# Reading a minibinder's interface with DinB

The surface this binder covered was mostly helix, edged by loops, with alanines and other nonpolar side chains lying among charged ones. It belonged to the damage-inducible protein DinB from Alphaproteobacteria.

Target sequence: MSDPAYFQTLADYNRWANALLYGAVAQLSDHARKANRQGFFGSIHNTLNHILVGDRLWMSRFPGQAAYSYKLDDVPFEDFEDLAKARRAQDALIVAFVAAMDGSTLADTLTYTNTRGETFSMQRALILGHFFNHQTHHRGQAHHMLGTAGAEPPPLDLMYYLREKALA

Starting design, a 74-residue minibinder: MTLREKIENAASLSDDELIDVLLELGDMIRAGIPVYPGDESGEIKRKVFTPLSQFLHEKDPEALVEMVDEFLRR

Computed backbone of the complex, before any changes:
């Protein structure tokens, strides 16, 4: 039913997009990254931490994945270089995580408990869809805040990645 | 210890030993030598990557990035 190759493309895209976004964010001062820009999580730095928290919480619900205990607004990495290293490692982990899936795995139902203690059952493919949608949603928030900080936001549309990969 | 035995005992390996496993695995994959004979479907390869990637993420995240670049981006 679900195509593992599509999710592999999304994992590779996610890695590509985060490398570009973090490259642009790295050019800001630490003060500018942490300034309250009235984003949903306040700052660029907090938003980037939230994306990582979301990745870890969702992946922890799958078999064989490390467990994490976070509040959704936690900031596990106060130092930007530590956050950037964690992002690179997480993106590599996501690529490997998706590479371990096939069509039968993606069709399976996953039962999990959310941060409020409520139990759900959902097809793994739909959870992965949410996983990458969540990352794109919050990456867009960080992308907007780059503009408000006076930086040049990199173009992050999925189609730019797909065209670039096709010409490589 | 054979590469297969190192992989099966990955949780007990030192960081240097895990890096050696990654390099050896990469050489075998480039040469077309399967880690386990008879793994034409890639199922055993996938079973190895899940626990190894989790271990490397915990113990040596830079080696995890290298593993993905060497084996999963072609």
């Amino acid at each position: 039913m679900s195509d593992p190759a599509y999710f592999q493309t999304l994992a590779d895209y996610n890695r590509w997009a985060n490398a570009l976004l973090y490259g642009a964010v790295a050019q800001l001062s630490d003060h500018a990254r942490k300034a309250n820009r009235q984003g949903f999580f306040g700052s660029i730095h907090n938003t980037l931490n939230h994306i990582l928290v979301g990745d870890r919480l969702w992946m922890s619900r799958f078999p064989g994945q490390a467990a994490y205990s976070y509040k959704l607004d936690d900031v596990p990495f106060e130092d930007f270089e530590d956050l950037a290293k964690a992002r690179r490692a997480q993106d590599a982990l996501i690529v490997a995580f998706v590479a371990a899936m096939d069509g039968s795995t993606l069709a399976d139902t996953l039962t999990y408990t959310n941060t409020r203690g409520e139990t759900f059952s959902m097809q793994r493919a739909l959870i992965l869809g949410h996983f990458f949608n969540h990352q794109t949603h919050h990456r867009g928030q960080a992308h907007h805040m780059l503009g408000t900080a006076g930086a040049e936001p990199p173009p992050l549309d999925l189609m730019y990645y797909l065209r670039e990969k096709a010409l490589a | 210890m054979t590469l297969r035995e190192k992989i099966e005992n990955a949780a007990s390996l030192s960081d240097d030993e895990l890096i050696d496993v990654l390099l050896e695995l990469g050489d075998m994959i480039r040469a077309g030598i399967p880690v386990y004979p008879g793994d034409e479907s890639g199922e055993i390869k996938r079973k190895v990557f899940t626990p190894l990637s989790q271990f490397l993420h915990e113990k040596d995240p830079e080696a995890l990035v290298e593993m993905v670049d060497e084996f999963l981006r072609r």

Every structure and binding outcome here came from computational prediction, not from experiment. Mutations were always in the binder, and each variant was built on and compared with the best so far, the working design.

## 1. F55Y

F55 sat in binder helix 3, with unknown contacts because the starting design could not be placed reliably. Tyrosine was predicted to strengthen binding greatly, and this variant became the working design. Y55 held no consistent contact with DinB, so its added hydroxyl may have acted indirectly.

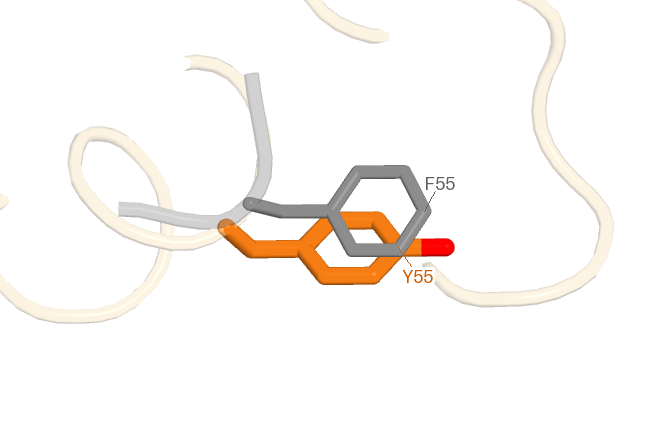
F55Y, with old side chain gray and new orange; target residues, blue in these close-ups, are too distant to appear. Throughout, dashed lines are the polar contacts of just the one model drawn; only those that persist from model to model count as bonds in the text.

## 2. F49V

F49, in helix 3, rested against target A96. The valine variant ranked far lower and had no dependable placement. Alanine offers only a methyl group, and valine probably lacked the reach to cover it as the ring had.

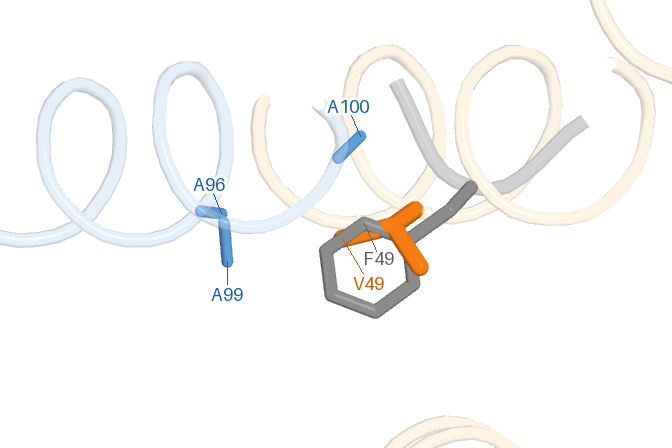
F49V overlaid on the earlier pose, with target A96, A99 and A100.

## 3. V68Q/D69Q

In helix 4, V68 touched target A92 and V95, while D69 formed a salt bridge with target R15. The pair was predicted to be strongly deleterious, and no reliable complex emerged. Either a polar amide on nonpolar surface or the lost charge could have been responsible.

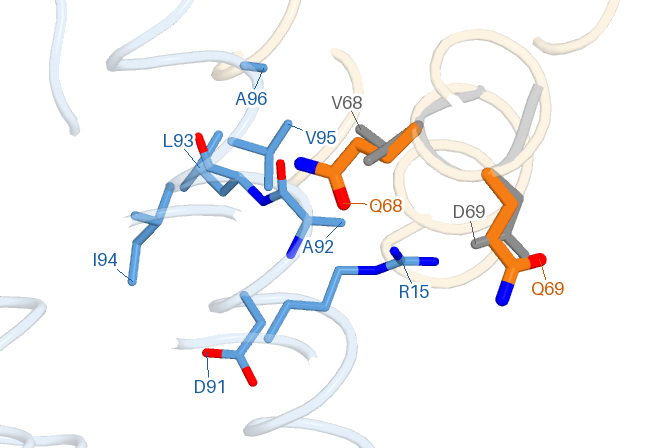
V68Q/D69Q overlaid on the earlier pose, with target R15 and D91 through A96.

## 4. R46D/H57V

Both sites were in helix 3: R46 met target A100 and paired with target D102, and H57 lay against target A89 and L93. Predicted binding was weaker.

D46 touched target P63 instead, while V57 kept the histidine's partners. Binder K45 reached target A100, and binder V65 left target R88 and A89. Reversing a charge that had complemented D102 plausibly hurt, though the smaller residue at 57 may have too.

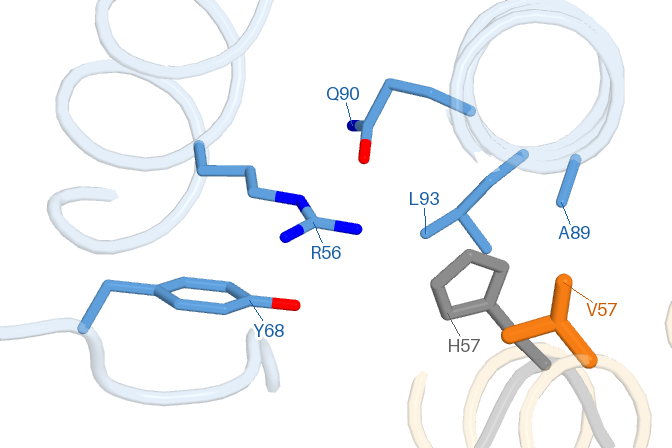
H57V with target R56, Y68, A89, Q90 and L93.

## 5. T50A

T50, in helix 3, only grazed target P63, G64, Q65 and A100. Alanine was predicted to be neutral, and the working design stood. It still brushed Q65 and A100, suggesting that threonine had added little. Binder E62 lost its salt bridge with target R88 at no evident cost.

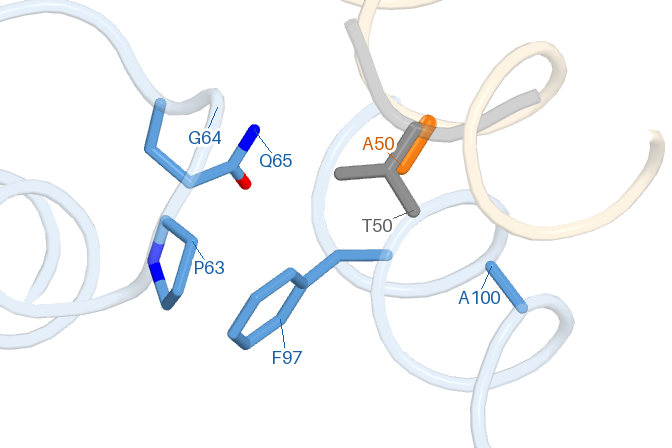
T50A with target P63, G64, Q65, F97 and A100.

## 6. L64Q

L64, in helix 4, nestled against target A92 and L93. The calculation strongly disfavored glutamine and left the binder's position uncertain. An amide probably paid to shed water there without finding hydrogen-bond partners in return.

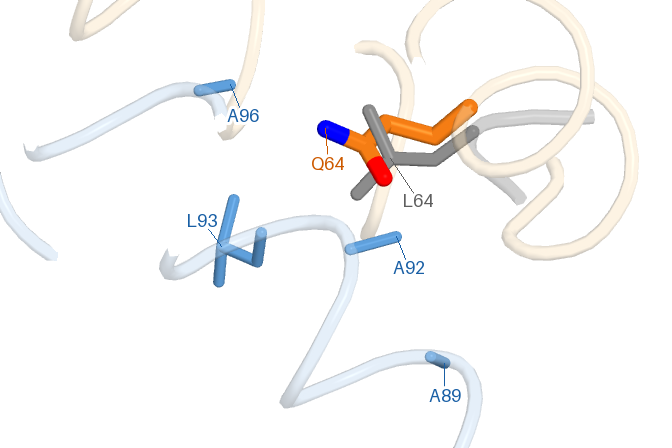
L64Q with target A89, A92, L93 and A96.

## 7. V65H/F71I

Along helix 4, V65 contacted target R88 and A89, and F71 covered target A99. This variant ranked much lower, with no trustworthy docking arrangement. Histidine brought bulk and polarity while isoleucine removed a broad ring, and either might have spoiled the fit.

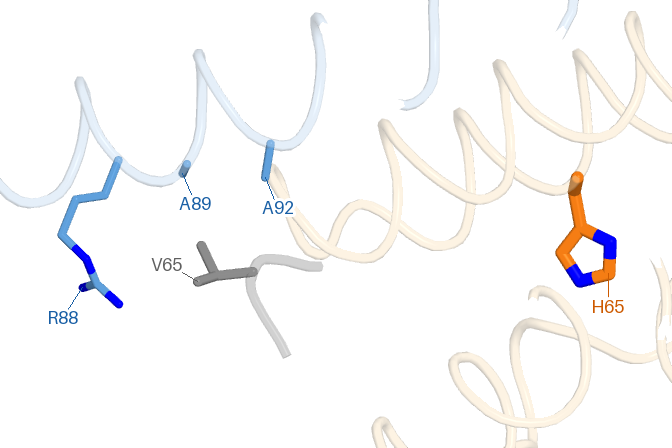
V65H overlaid on the earlier pose, with target R88, A89 and A92.

## 8. L64H/V68I

These helix 4 residues shared target A92, with L64 also touching target L93 and V68 touching target V95. Together the mutations were predicted to weaken binding severely.

The binder shifted. H64 kept only A92, while I68 added target A96 to the valine's partners. Binder E62 parted from target R88, and binder V65 from target A89. A polar residue at 64 again looked suspect, but the larger isoleucine could have contributed.

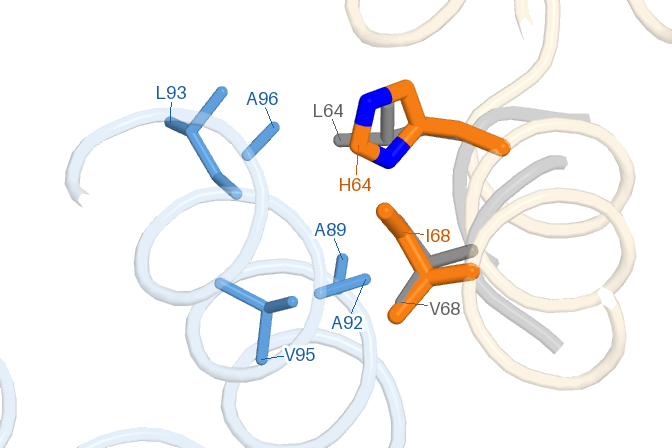
L64H/V68I with target A89, A92, L93, V95 and A96.

## 9. T50V

Here T50, which skimmed target P63 through Q65 and A100, traded its hydroxyl for a methyl. The variant ranked about level and was not kept. V50 reached target F97, but this new nonpolar contact apparently brought no net benefit.

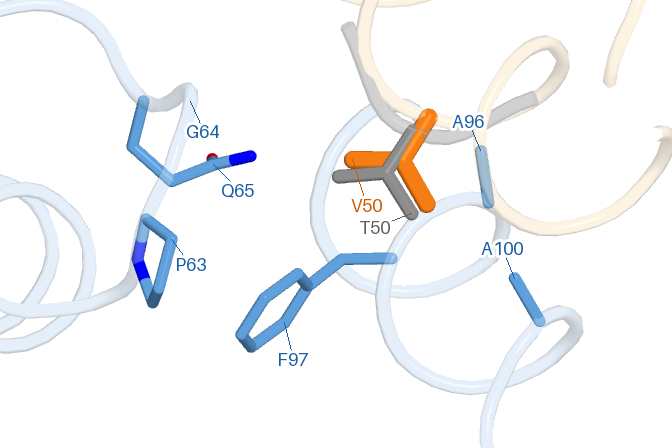
T50V with target P63, G64, Q65, A96, F97 and A100.

## 10. L64A

This mutation shortened the leucine lying on target A92 and L93. Predicted binding was far weaker, and the binder found no well-defined position. Since alanine is nonpolar and suits helices, the site probably needed leucine's volume as well as its hydrophobicity.

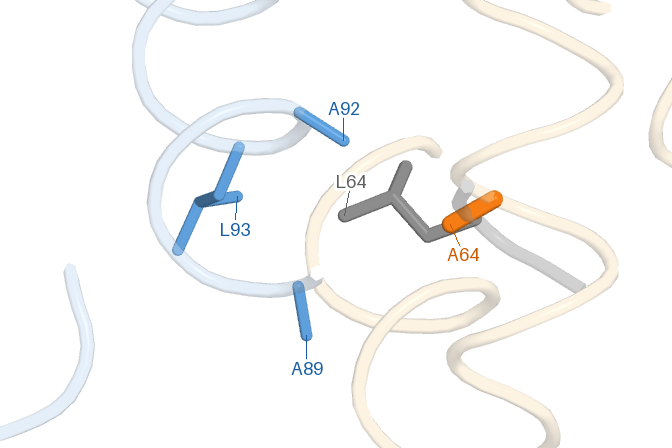
L64A with target A89, A92 and L93.

## 11. E62Q

E62, in helix 4, formed a salt bridge with target R88. Its neutral counterpart was heavily disfavored by the calculation. The binder docked differently, and Q62 had no lasting partner on DinB. The charge may have helped orient the binder, but the bridge alone was an incomplete explanation, since T50A had lost it without penalty.

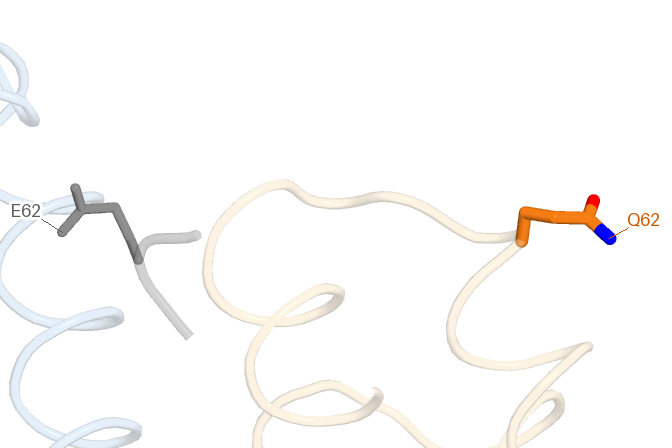
E62Q with the old binder overlaid on the new pose and no target residue near enough to draw.

## 12. M67V

M67, in helix 4, had no regular contact with DinB. Valine was predicted to be deleterious. It made none either, but binder V68 gained target R15 and binder V65 lost target A89. A beta-branched residue may have disturbed the helix that presented them.

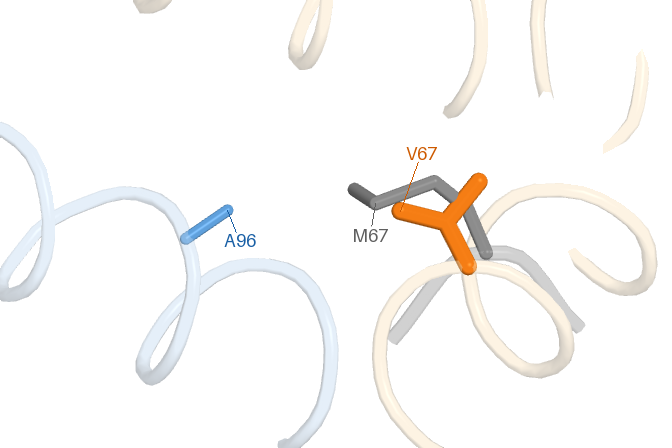
M67V with target A96.

## 13. A31N/H57F

A31, in helix 2, did not engage the target, whereas H57 leaned on target A89 and L93. The pair ranked higher and became the working design.

N31 also lacked a stable contact, and F57 kept both partners. A large nonpolar ring plausibly suited them better than histidine, consistent with the lower rank of the variant carrying the smaller V57. Neither change at 57 was tested alone, however.

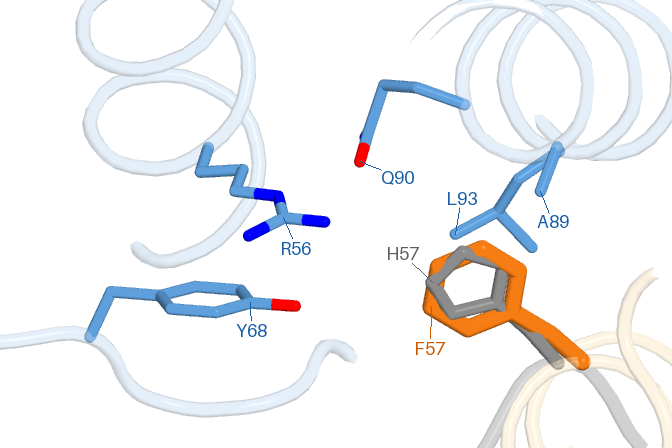
H57F with target R56, Y68, A89, Q90 and L93.

## 14. T50S

In the new working design, T50 lightly touched target G64, Q65 and A100. Serine left predicted binding essentially unchanged and was not adopted. It remained in faint contact with Q65 and A100. Like alanine and valine, it suggested a position tolerant of small residues.

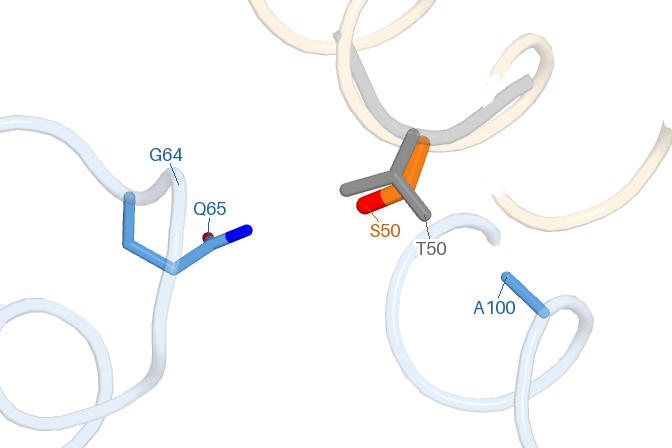
T50S with target G64, Q65 and A100.

## 15. E66A

E66 lay in helix 4 without a persistent target partner. The calculation neither favored nor disfavored alanine, so glutamate stayed. A66 had no partner either, and the charge there seemed dispensable.

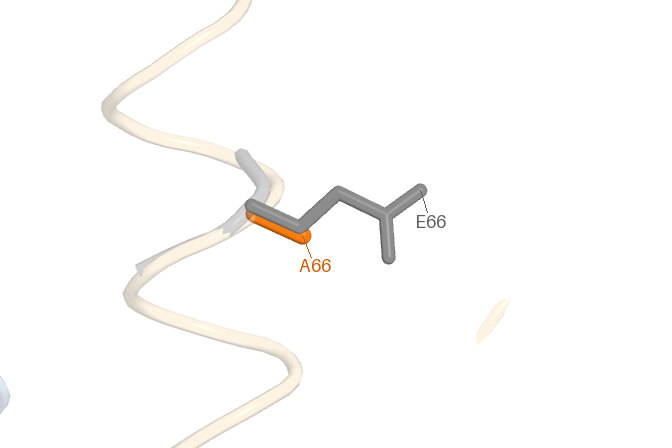
E66A, with no target residue close enough to show.

## 16. P51R

P51, in helix 3, made no sustained contact with DinB. Arginine was predicted to be beneficial and was carried forward. R51 made none either, so contacts did not explain the gain. Replacing proline restores a backbone hydrogen-bond donor, which may have steadied the helix.

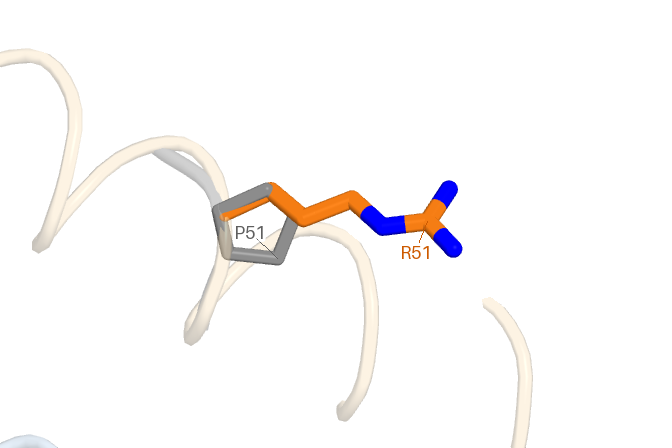
P51R, with no target residue within drawing distance.

## 17. V68Y/F71W

V68 sat against target A92 and V95, and F71 against target A99. With both enlarged, predicted binding was much weaker.

Y68 hydrogen-bonded to target D12 and touched target R15 and V95, leaving A92, while W71 stayed on A99. Binder L72 lost D12, R15 and V95, the very residues the tyrosine now occupied. Crowding probably outweighed the new hydrogen bond, though tryptophan's share was unknown.

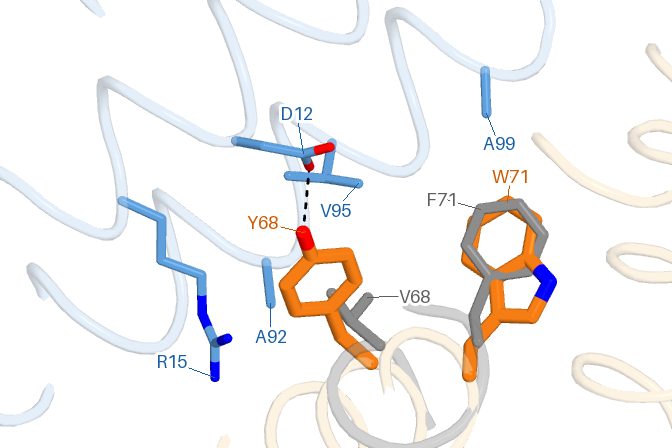
V68Y/F71W with target D12, R15, A92, V95 and A99.

## 18. D69N

D69 formed a salt bridge with target R15. Asparagine was predicted to be neutral and was not retained. N69 hydrogen-bonded to R15, and binder E62 regained its bridge with target R88. A polar partner for R15 seemed sufficient, hinting that V68Q had been the costlier half of V68Q/D69Q.

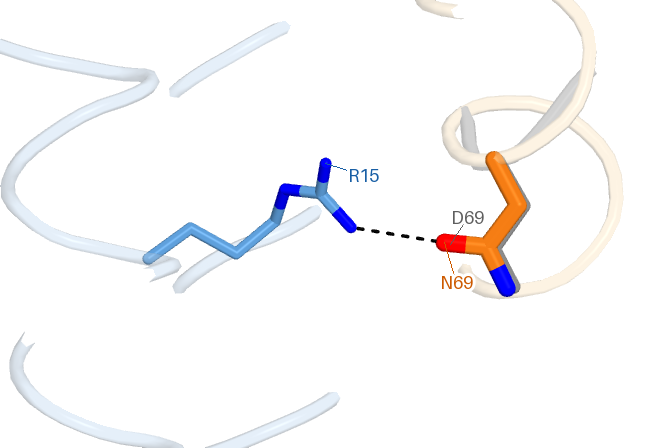
D69N with target R15.

## What the predictions favored

The best design overall came from variant 16 and carried A31N/P51R/F55Y/H57F. It ranked far above the start, with a confidently modelled interface.

Final design: MTLREKIENAASLSDDELIDVLLELGDMIRNGIPVYPGDESGEIKRKVFTRLSQYLFEKDPEALVEMVDEFLRR

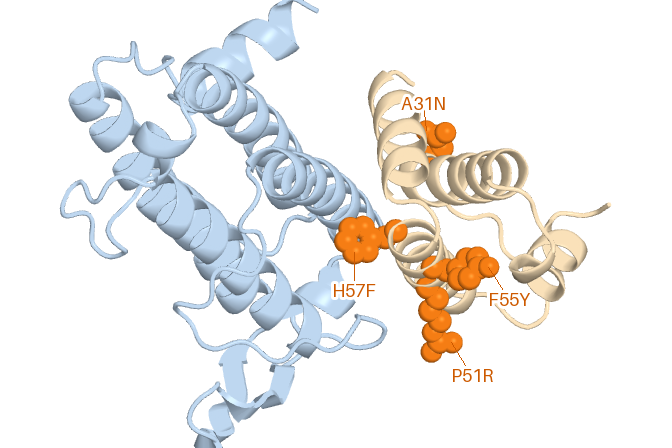
The final complex, with target pale blue, binder pale orange and side chains changed from the start as orange spheres.

The predictions favored nonpolar coverage of the alanine-rich target helix from A89 to A100. Binder helix 3 supplied aromatic rings, F49 on target A96 and F57 on target A89 and L93. Helix 4 supplied L64 on target A92 and L93, compact valines at 65 and 68, F71 on target A99, and L72 on target D12, R15 and V95. Evidence for size was clearest at 49 and 64. Positions 57, 65, 68 and 71 changed only in pairs, and 72 was never varied.

Around that core, the calculation favored binder R46 opposite target D102, also judged only in a pair, and accepted aspartate or asparagine at 69 opposite target R15. It preferred binder Y55, R51, M67 and E62, although none held a firm contact in the final complex, and it tolerated the small residues tried at 50 and 66.

The changes to avoid, by these predictions, were shrinking binder F49 or L64, placing polar groups on the nonpolar patch, neutralizing E62, and adding bulk that crowded L72 off the target.